# Shaping a minibinder against ribosomal protein bS6

The target is small ribosomal subunit protein bS6 from an unclassified Spirochaetota, possibly just one domain of it: MKKYEMMVIYNTEERPLEETKTFVKDTFSSNNIKVIDEKDMGMRELAYLINKKKRGYYYLFNFEAEPASIKEMNAAFKLYKGIFKNLVLVQE

The starting design is an 87-residue minibinder: SLREKELIALMELLAKYGVDVSPLEEAKDVDAFLFRKDGKPYLVIEDKNGKVLIHEEVSEELYYELMMFLAATGLGYQVYGPKYFNQ

Structure prediction before any mutation:
């Protein structure tokens, strides 16, 4: 198990926020991802883009997982229309 | 180009938090690495040849602003670890 910090950007125009929260929770469960902490960062412009055309809902997670689970999680997120993007950083 | 505009936006964010961005003024494309070492948050920016342009400890506030920026822009869209993490 390694520790990770992840920023996820939800697309609330494609899927309701609560549906996406449920999808993310189920994905963590399915991949034995242990959530340590989560923080609702709120709705923001897709920041620092010239046109500021898109808004996204940002969520920060601290979690523990096997490294292989990250690939499976990313694959699931890529297929789900309620998620724009994520960034996973390895901790310590 | 798209990466040039994102680099300008990154420089503006860094300057807002007092980071000297002069090493980035001639860069056209960079890789950004955001990580913690001994609990302290750091930013490293390299050019595409691997030359370090910025290597600084950043505040917690800047760390999360950078994380949101990198997530949104794709400039740091990968798992960063062993290069700057396992010391």
């Amino acid at each position: 198990m390694k520790k990770y910090e992840m920023m996820v950007i939800y697309n609330t125009e494609e899927r309701p926020l609560e549906e996406t929260k449920t999808f993310v929770k189920d994905t963590f469960s399915s991949n034995n991802i242990k959530v340590i902490d989560e923080k609702d960062m709120g709705m923001r412009e897709l920041a620092y883009l010239i046109n500021k055309k898109k808004r996204g809902y940002y969520y920060l997670f601290n979690f523990e997982a096997e490294p292989a689970s990250i690939k499976e999680m990313n694959a699931a997120f890529k297929l789900y229309k309620g998620i724009f993007k994520n960034l996973v950083l390895v901790q310590e | 180009s798209l990466r040039e505009k994102e680099l300008i936006a990154l420089m503006e964010l860094l300057a807002k938090y007092g980071v000297d961005v002069s090493p980035l003024e001639e860069a056209k494309d960079v890789d950004a690495f955001l990580f913690r070492k001994d609990g302290k948050p750091y930013l490293v920016i390299e050019d595409k040849n691997g030359k370090v342009l910025i290597h600084e400890e950043v505040s917690e506030e800047l760390y999360y602003e950078l994380m949101m920026f990198l997530a949104a822009t794709g400039l740091g869209y990968q798992v960063y670890g062993p290069k700057y993490f396992n010391q």

The site is a sheet face where the target's Met7, Ile9, Leu60, Leu87 and Leu89 form a greasy patch, bordered by Glu5, Arg44 and a loop carrying Tyr48. The binder lays its second helix across this patch and its fourth strand beside the target's Val88.

All structures and binding effects here are computed, not measured. Each variant is compared with the reference, the best design so far, and every change is in the binder.

## The second helix and its neighbors

Binder Tyr64 hydrogen-bonds to target Glu5 and rests on Leu60, binder Leu70 grazes target Leu87, and binder Phe85 lies against target Val90 and Glu92. If Y64R+L70E+F85H were the only difference, would binding stay the same? No, it is predicted to fall sharply. Arg64 loses the hydrogen bond and sits near the target's like-charged Lys39, while Glu70 presses a charge against Leu87. Both could be costly, and His85 keeps only faint contact.

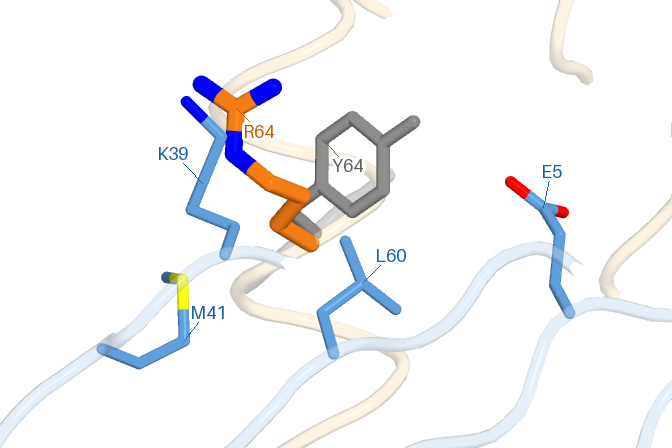
Y64R beside target Glu5, Lys39, Met41 and Leu60, with the old side chain gray, the new one orange and target residues blue. Here and below, any dashes link polar atoms that lie close in one sampled model; a bond that most other predictions lack is treated as absent in the text.

Binder Arg36 brushes target Glu5 and Gln91, while binder Leu70 and Tyr77 skim target Leu87. Is R36M+L70V+Y77F a stronger binder? No, it is predicted to be much weaker. Val70 settles against Leu87, but Phe77 has no stable partner and the binder's Tyr64 and Met67 each lose some packing. A shifted pose may be responsible.

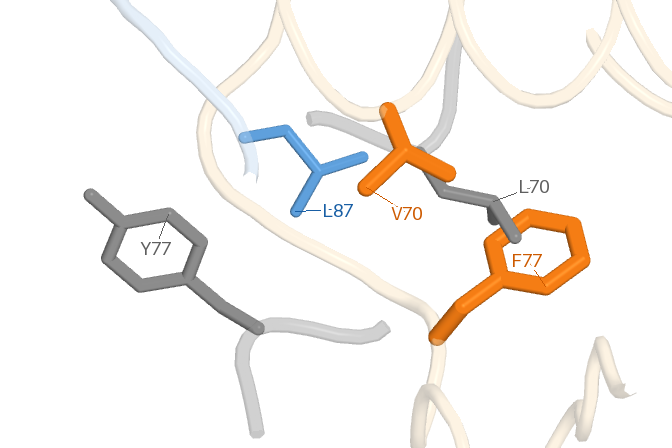
Y77F and L70V near target Leu87, with the old binder laid onto the new pose.

Binder Met67 sits on target Glu5, Met6, Met7, Leu60 and Leu89. Binder Tyr77 skims Leu87, and Phe85 covers Val90 and Glu92. Would M67F+Y77N+F85V make the binder better? Probably yes, by the prediction, and it becomes the reference. Phe67 keeps methionine's partners and adds Leu87, while Asn77 and Val85 make no lasting contact here. A broad ring plausibly fills the patch better, though the changes are not tested separately.

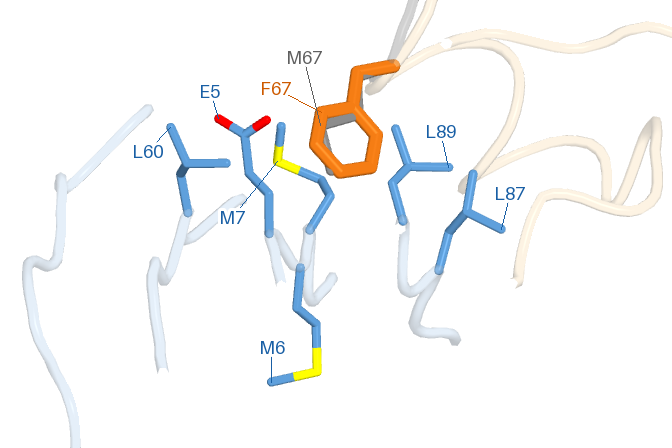
M67F among target Glu5, Met6, Met7, Leu60, Leu87 and Leu89.

Binder Tyr63 hydrogen-bonds to target Glu5, and binder Ala72 lightly touches target Ile9, Leu46, Leu49, Tyr58 and Lys85. Does binding survive Y63L+A72I intact? No, it weakens in the model. Leucine cannot make the hydrogen bond. Ile72 gains packing on Ile9 and Leu46, but binder Met68 leaves target Met41, suggesting that the extra bulk nudges the helix.

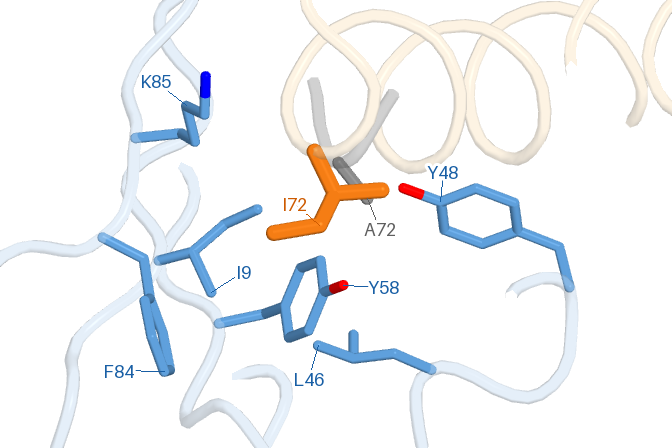
A72I beside target Ile9, Leu46, Tyr48, Tyr58, Phe84 and Lys85.

Binder Ala71 nestles against target Met7 and Leu87, and binder Tyr80 just reaches target Val90. Would A71W+Y80L leave binding the same? No, predicted binding drops steeply, and the binder cannot be placed reliably. The likeliest cause is that tryptophan does not fit where the helix lies so close to the sheet.

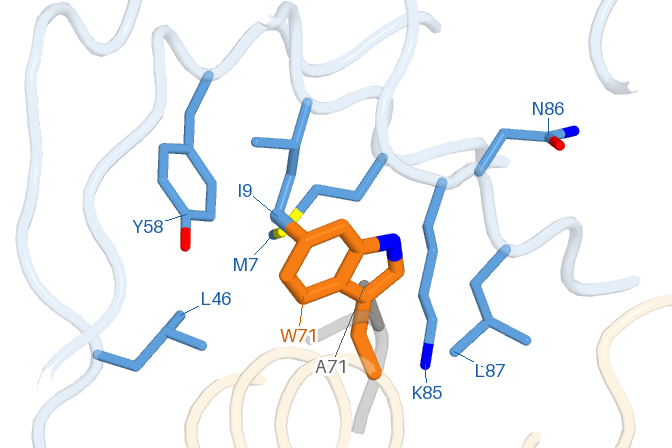
A71W with target Met7, Ile9, Leu46, Tyr58 and Lys85 to Leu87.

## The rim of the interface

Binder Lys5 grazes target Asn51, and binder Tyr80 still has only its faint contact with Val90. Is K5E+Y80Q a stronger binder? Yes, it is predicted to be stronger, and it is the new reference. Neither new residue holds on to the target. Elsewhere, binder Ala9 meets target Tyr48 and binder Asp38 moves away from the like-charged target Glu92, so the benefit may be indirect.

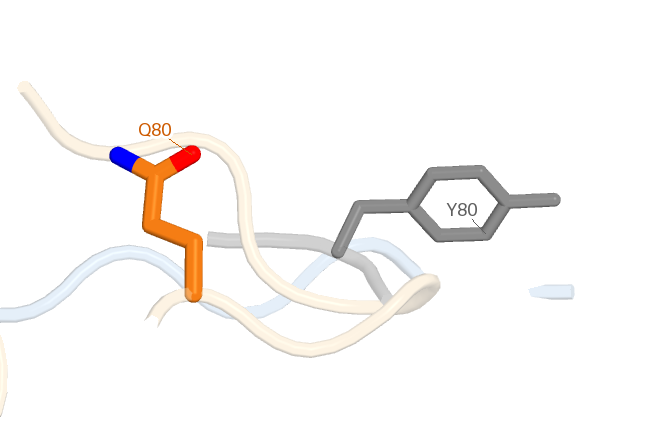
Y80Q with the old binder laid onto the new pose and no target residue close enough to draw.

Binder Lys16 has no regular partner, and binder Phe69 only brushes target Leu46. Would K16E+F69V make the binder better? Probably not; predicted binding looks unchanged, so the reference stays. Glu16 also makes no lasting contact and Val69 just reaches target Tyr48, consistent with both positions carrying little load.

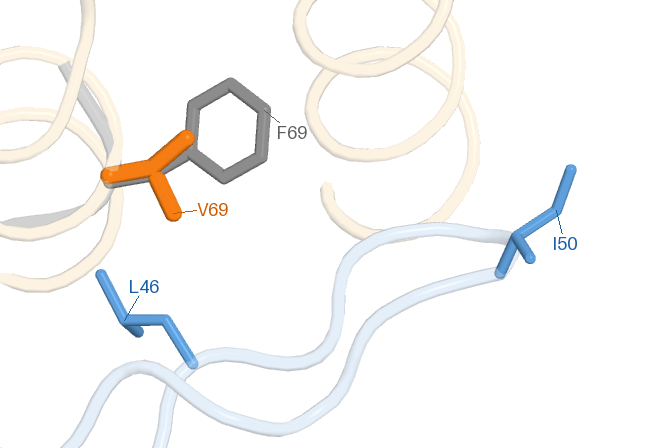
F69V near target Leu46 and Ile50.

Binder Leu13 leans on target Tyr48, and binder Tyr84 on target Leu89. Does binding survive L13W+Y84M intact? No, it is expected to weaken. Trp13 and Met84 both lose those contacts, which suggests that hydrophobic character is not enough without a matching shape.

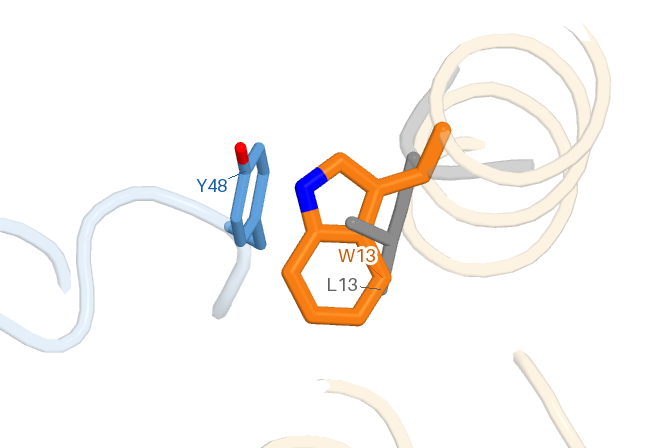
L13W beside target Tyr48.

Binder Leu43 makes no sustained contact with the target, and binder Gly74 skims target Lys85. With L43I+G74V as the only difference, would binding stay the same? No, it is predicted to increase, and this variant takes over as the reference. The changed residues' contacts look much as before and do not explain the gain. Elsewhere, the backbone at binder Asp38 and Gly39 now hydrogen-bonds to target Glu92, although the two acids are close again.

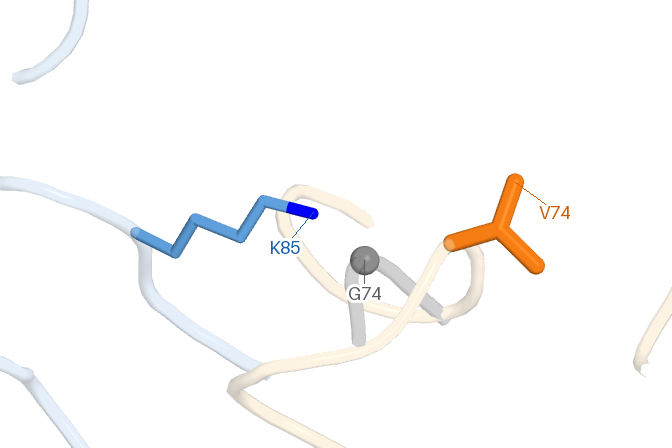
G74V beside target Lys85.

## The helix face and the strand edge

Binder Ala71 fits against target Met7, Ile9 and Leu87, and binder Val79 against target Val88. Is A71Y+V79M a stronger binder? No, it is predicted to be far weaker, with no trustworthy pose. Met79 may contribute, but this echoes the tryptophan result and suggests that position 71 has no room for a ring.

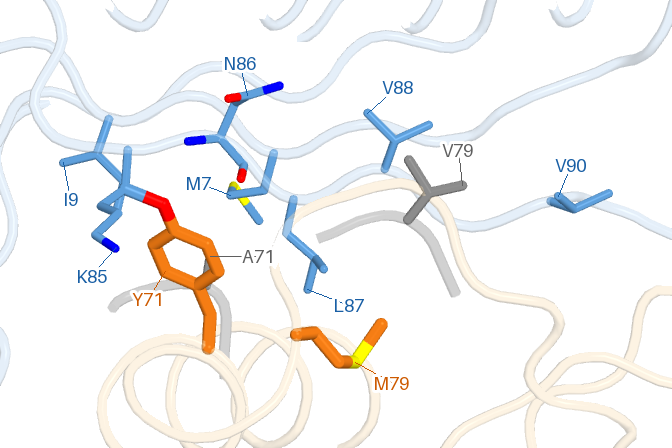
A71Y and V79M with target Met7, Ile9, Lys85 to Val88, and Val90.

The binder's Glu5 grazes target Tyr48, and binder Thr73 makes a backbone hydrogen bond with target Lys85. Would E5I+T73W make the binder better? Probably not; it looks worse in the prediction. Neither new residue keeps a contact. Binder Val74 takes over the bond to Lys85, but Ala71 leaves target Ile9, as though the bulkier loop resettles the helix end.

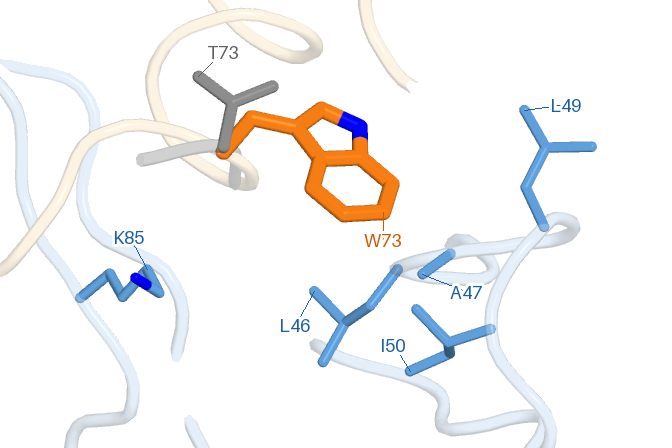
T73W near target Leu46, Ala47, Leu49, Ile50 and Lys85.

Binder Tyr64 bonds to target Glu5 and covers Leu60, while binder Glu65 forms a salt bridge with target Arg44. Does binding survive Y64V+E65K intact? No, computed binding weakens. Those contacts vanish, and binder Met68 loses target Met41. Valine is probably too short to replace the ring, and lysine cannot pair with arginine.

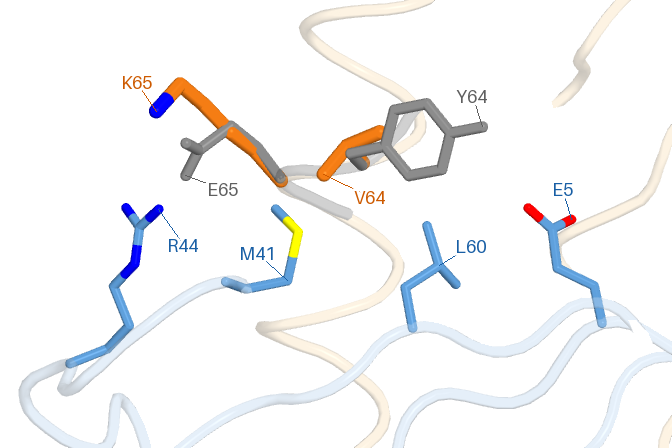
Y64V and E65K with target Glu5, Met41, Arg44 and Leu60.

Binder Arg36 brushes target Glu5, Gln91 and Glu92, binder Thr73 bonds to target Lys85, and binder Val85 now rests on Glu92. Would R36H+T73L+V85Y leave binding the same? No, it is predicted to decrease. Tyr85 spreads over target Val90 to Glu92 and bonds to Val90's backbone, and Leu73 reaches Tyr48. Yet binder Ala71 again leaves Ile9, and Tyr63 loses packing on target Glu5. Gains at the edge seem not to repay losses at the center.

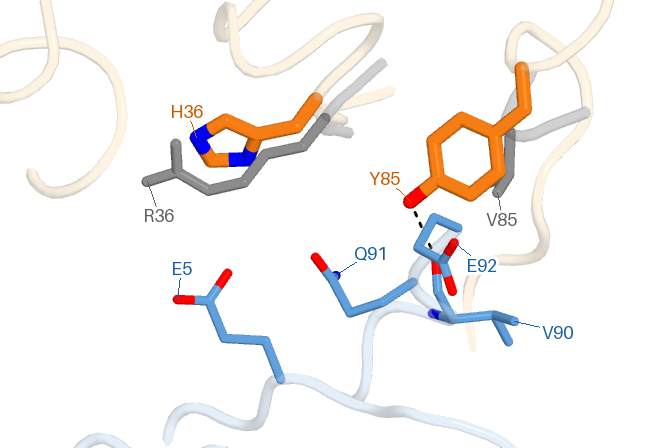
V85Y and R36H near target Glu5, Val90, Gln91 and Glu92.

Binder Tyr64 holds target Glu5 and Leu60, binder Val79 meets target Val88, and binder Gln80 now pairs its backbone with Val88 and Val90. Is Y64S+V79R+Q80N a stronger binder? No, it is modelled as much weaker. Ser64 only grazes target Met41, while Arg79 and Asn80 disengage. Losing both the ring and the strand pairing probably explains the size of the drop.

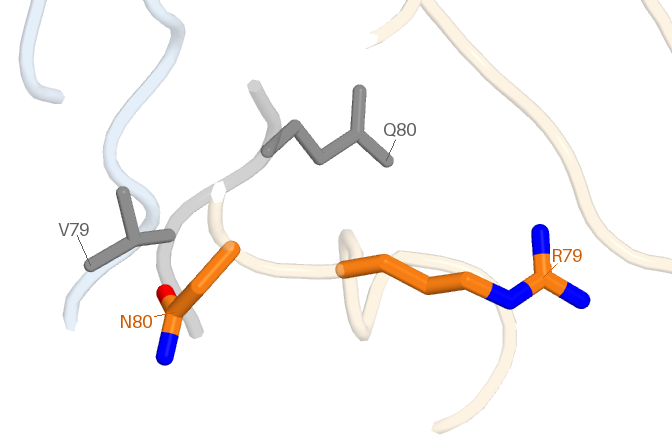
Q80N and V79R with the old binder laid onto the new pose and no target residue close enough to draw.

## Charged borders and the central patch

Binder Glu6 skims target Tyr48, Asp38 bonds through its backbone to target Glu92, and Ala72 lightly touches target Ile9, Tyr58 and Lys85. Would E6A+D38M+A72V make the binder better? Probably not; the prediction is worse. Met38 keeps the bond without the like charge, and Val72 packs against target Ile9, Tyr48 and Ile50. However, binder Ala71 loses Ile9, Glu65 its salt bridge and Gly39 its bond to Glu92. As with isoleucine, bulk at 72 may displace the helix.

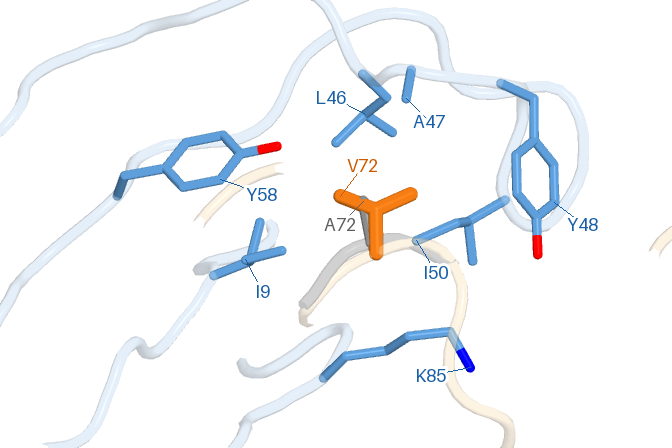
A72V among target Ile9, Leu46 to Tyr48, Ile50, Tyr58 and Lys85.

Binder Arg36 hovers by target Glu5, Gln91 and Glu92, and binder Glu65 pairs with target Arg44. Does binding survive R36Y+E65H intact? No, it is predicted to weaken. His65 finds no partner, Tyr36 only brushes Glu92, and the binder's 38–39 loop lets go of that residue. Arginine's positive charge may suit this acidic corner despite its light contact.

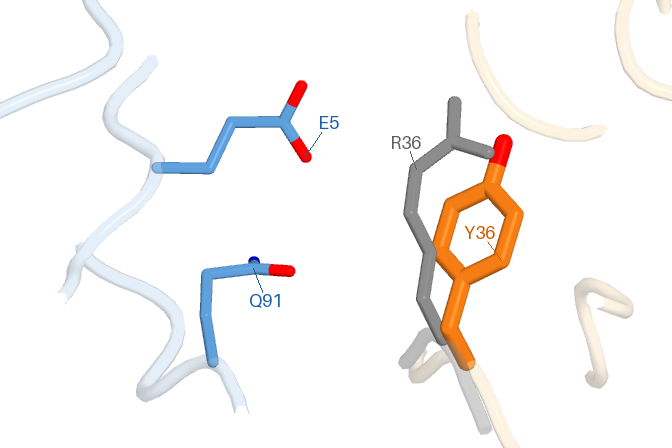
R36Y near target Glu5 and Gln91.

Binder Ala9 rests on target Tyr48, Tyr64 holds target Glu5 and Leu60, and Glu65 pairs with target Arg44. With A9S+Y64F+E65N as the only difference, would binding stay the same? Yes, about the same in the model, so the reference stands. Phe64 keeps Leu60, and Ser9 hydrogen-bonds to Tyr48's backbone. The ring at 64 appears to matter more than its hydroxyl, and the salt bridge seems dispensable, unless serine's new bond compensates.

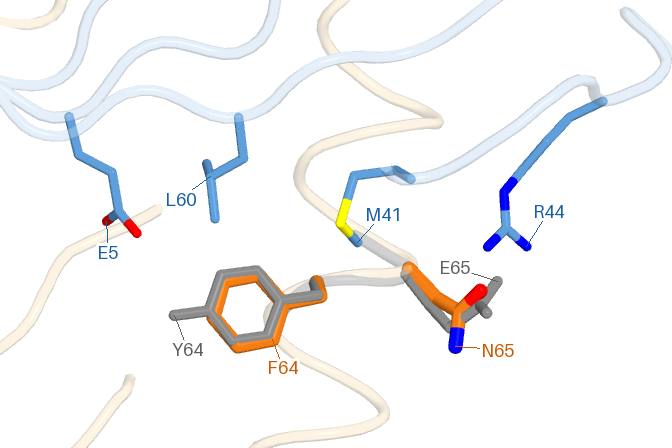
Y64F and E65N with target Glu5, Met41, Arg44 and Leu60.

Binder Phe67 spans the central patch, including target Leu87, while binder Asn77 now leans on target Lys85 and hydrogen-bonds to Asn86's backbone. Is F67M+N77E a stronger binder? No, it is predicted to be far weaker. Met67 misses Leu87, and Glu77 gives up asparagine's bonds. This supports phenylalanine and asparagine as a pair without showing which matters more.

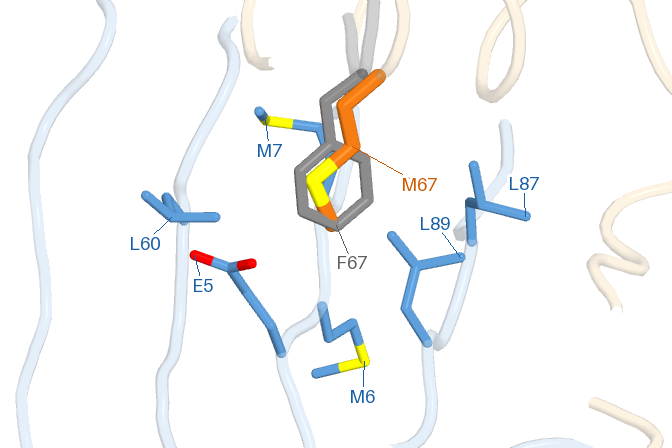
F67M among target Glu5, Met6, Met7, Leu60, Leu87 and Leu89.

## What bS6 asks of a binder

The best design carries K5E+L43I+M67F+G74V+Y77N+Y80Q+F85V and is predicted to bind far better than the start, with a confidently modelled interface: SLREEELIALMELLAKYGVDVSPLEEAKDVDAFLFRKDGKPYIVIEDKNGKVLIHEEVSEELYYELFMFLAATVLGNQVQGPKYVNQ

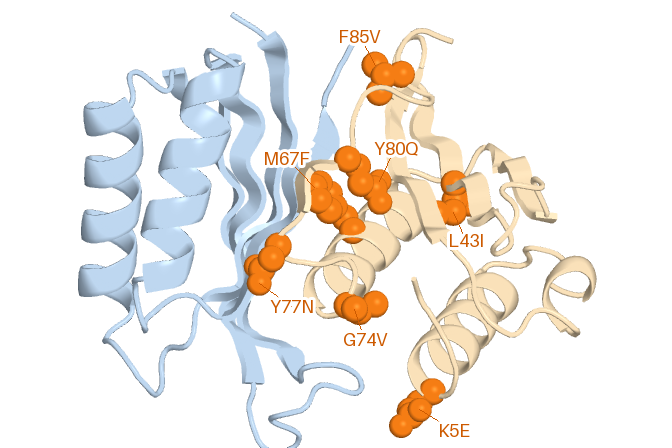
The final complex, with the target pale blue, the binder pale orange and side chains that differ from the start as orange spheres.

The predictions favor a helix seated closely on the target's hydrophobic sheet. On the binder, that means phenylalanine at 67, an aromatic ring at 64 over target Leu60, and small alanines at 71 and 72. Met68 adds packing, and Tyr63 bonds to target Glu5. Alongside, Asn77, Gln78, Val79 and Gln80 join the binder to the target's edge strand from Asn86 to Val90, largely through backbone hydrogen bonds. Keeping binder Arg36 and Thr73 is also favored, while positions 16 and 69, and perhaps 65, look more forgiving.

The predictions disfavor added bulk at binder positions 71 to 73, a short or charged residue at 64, and changes that undo the strand pairing. Extra contacts at the rim do not appear to pay when they loosen the center. Because every variant combines changes, these preferences for single positions remain inferences.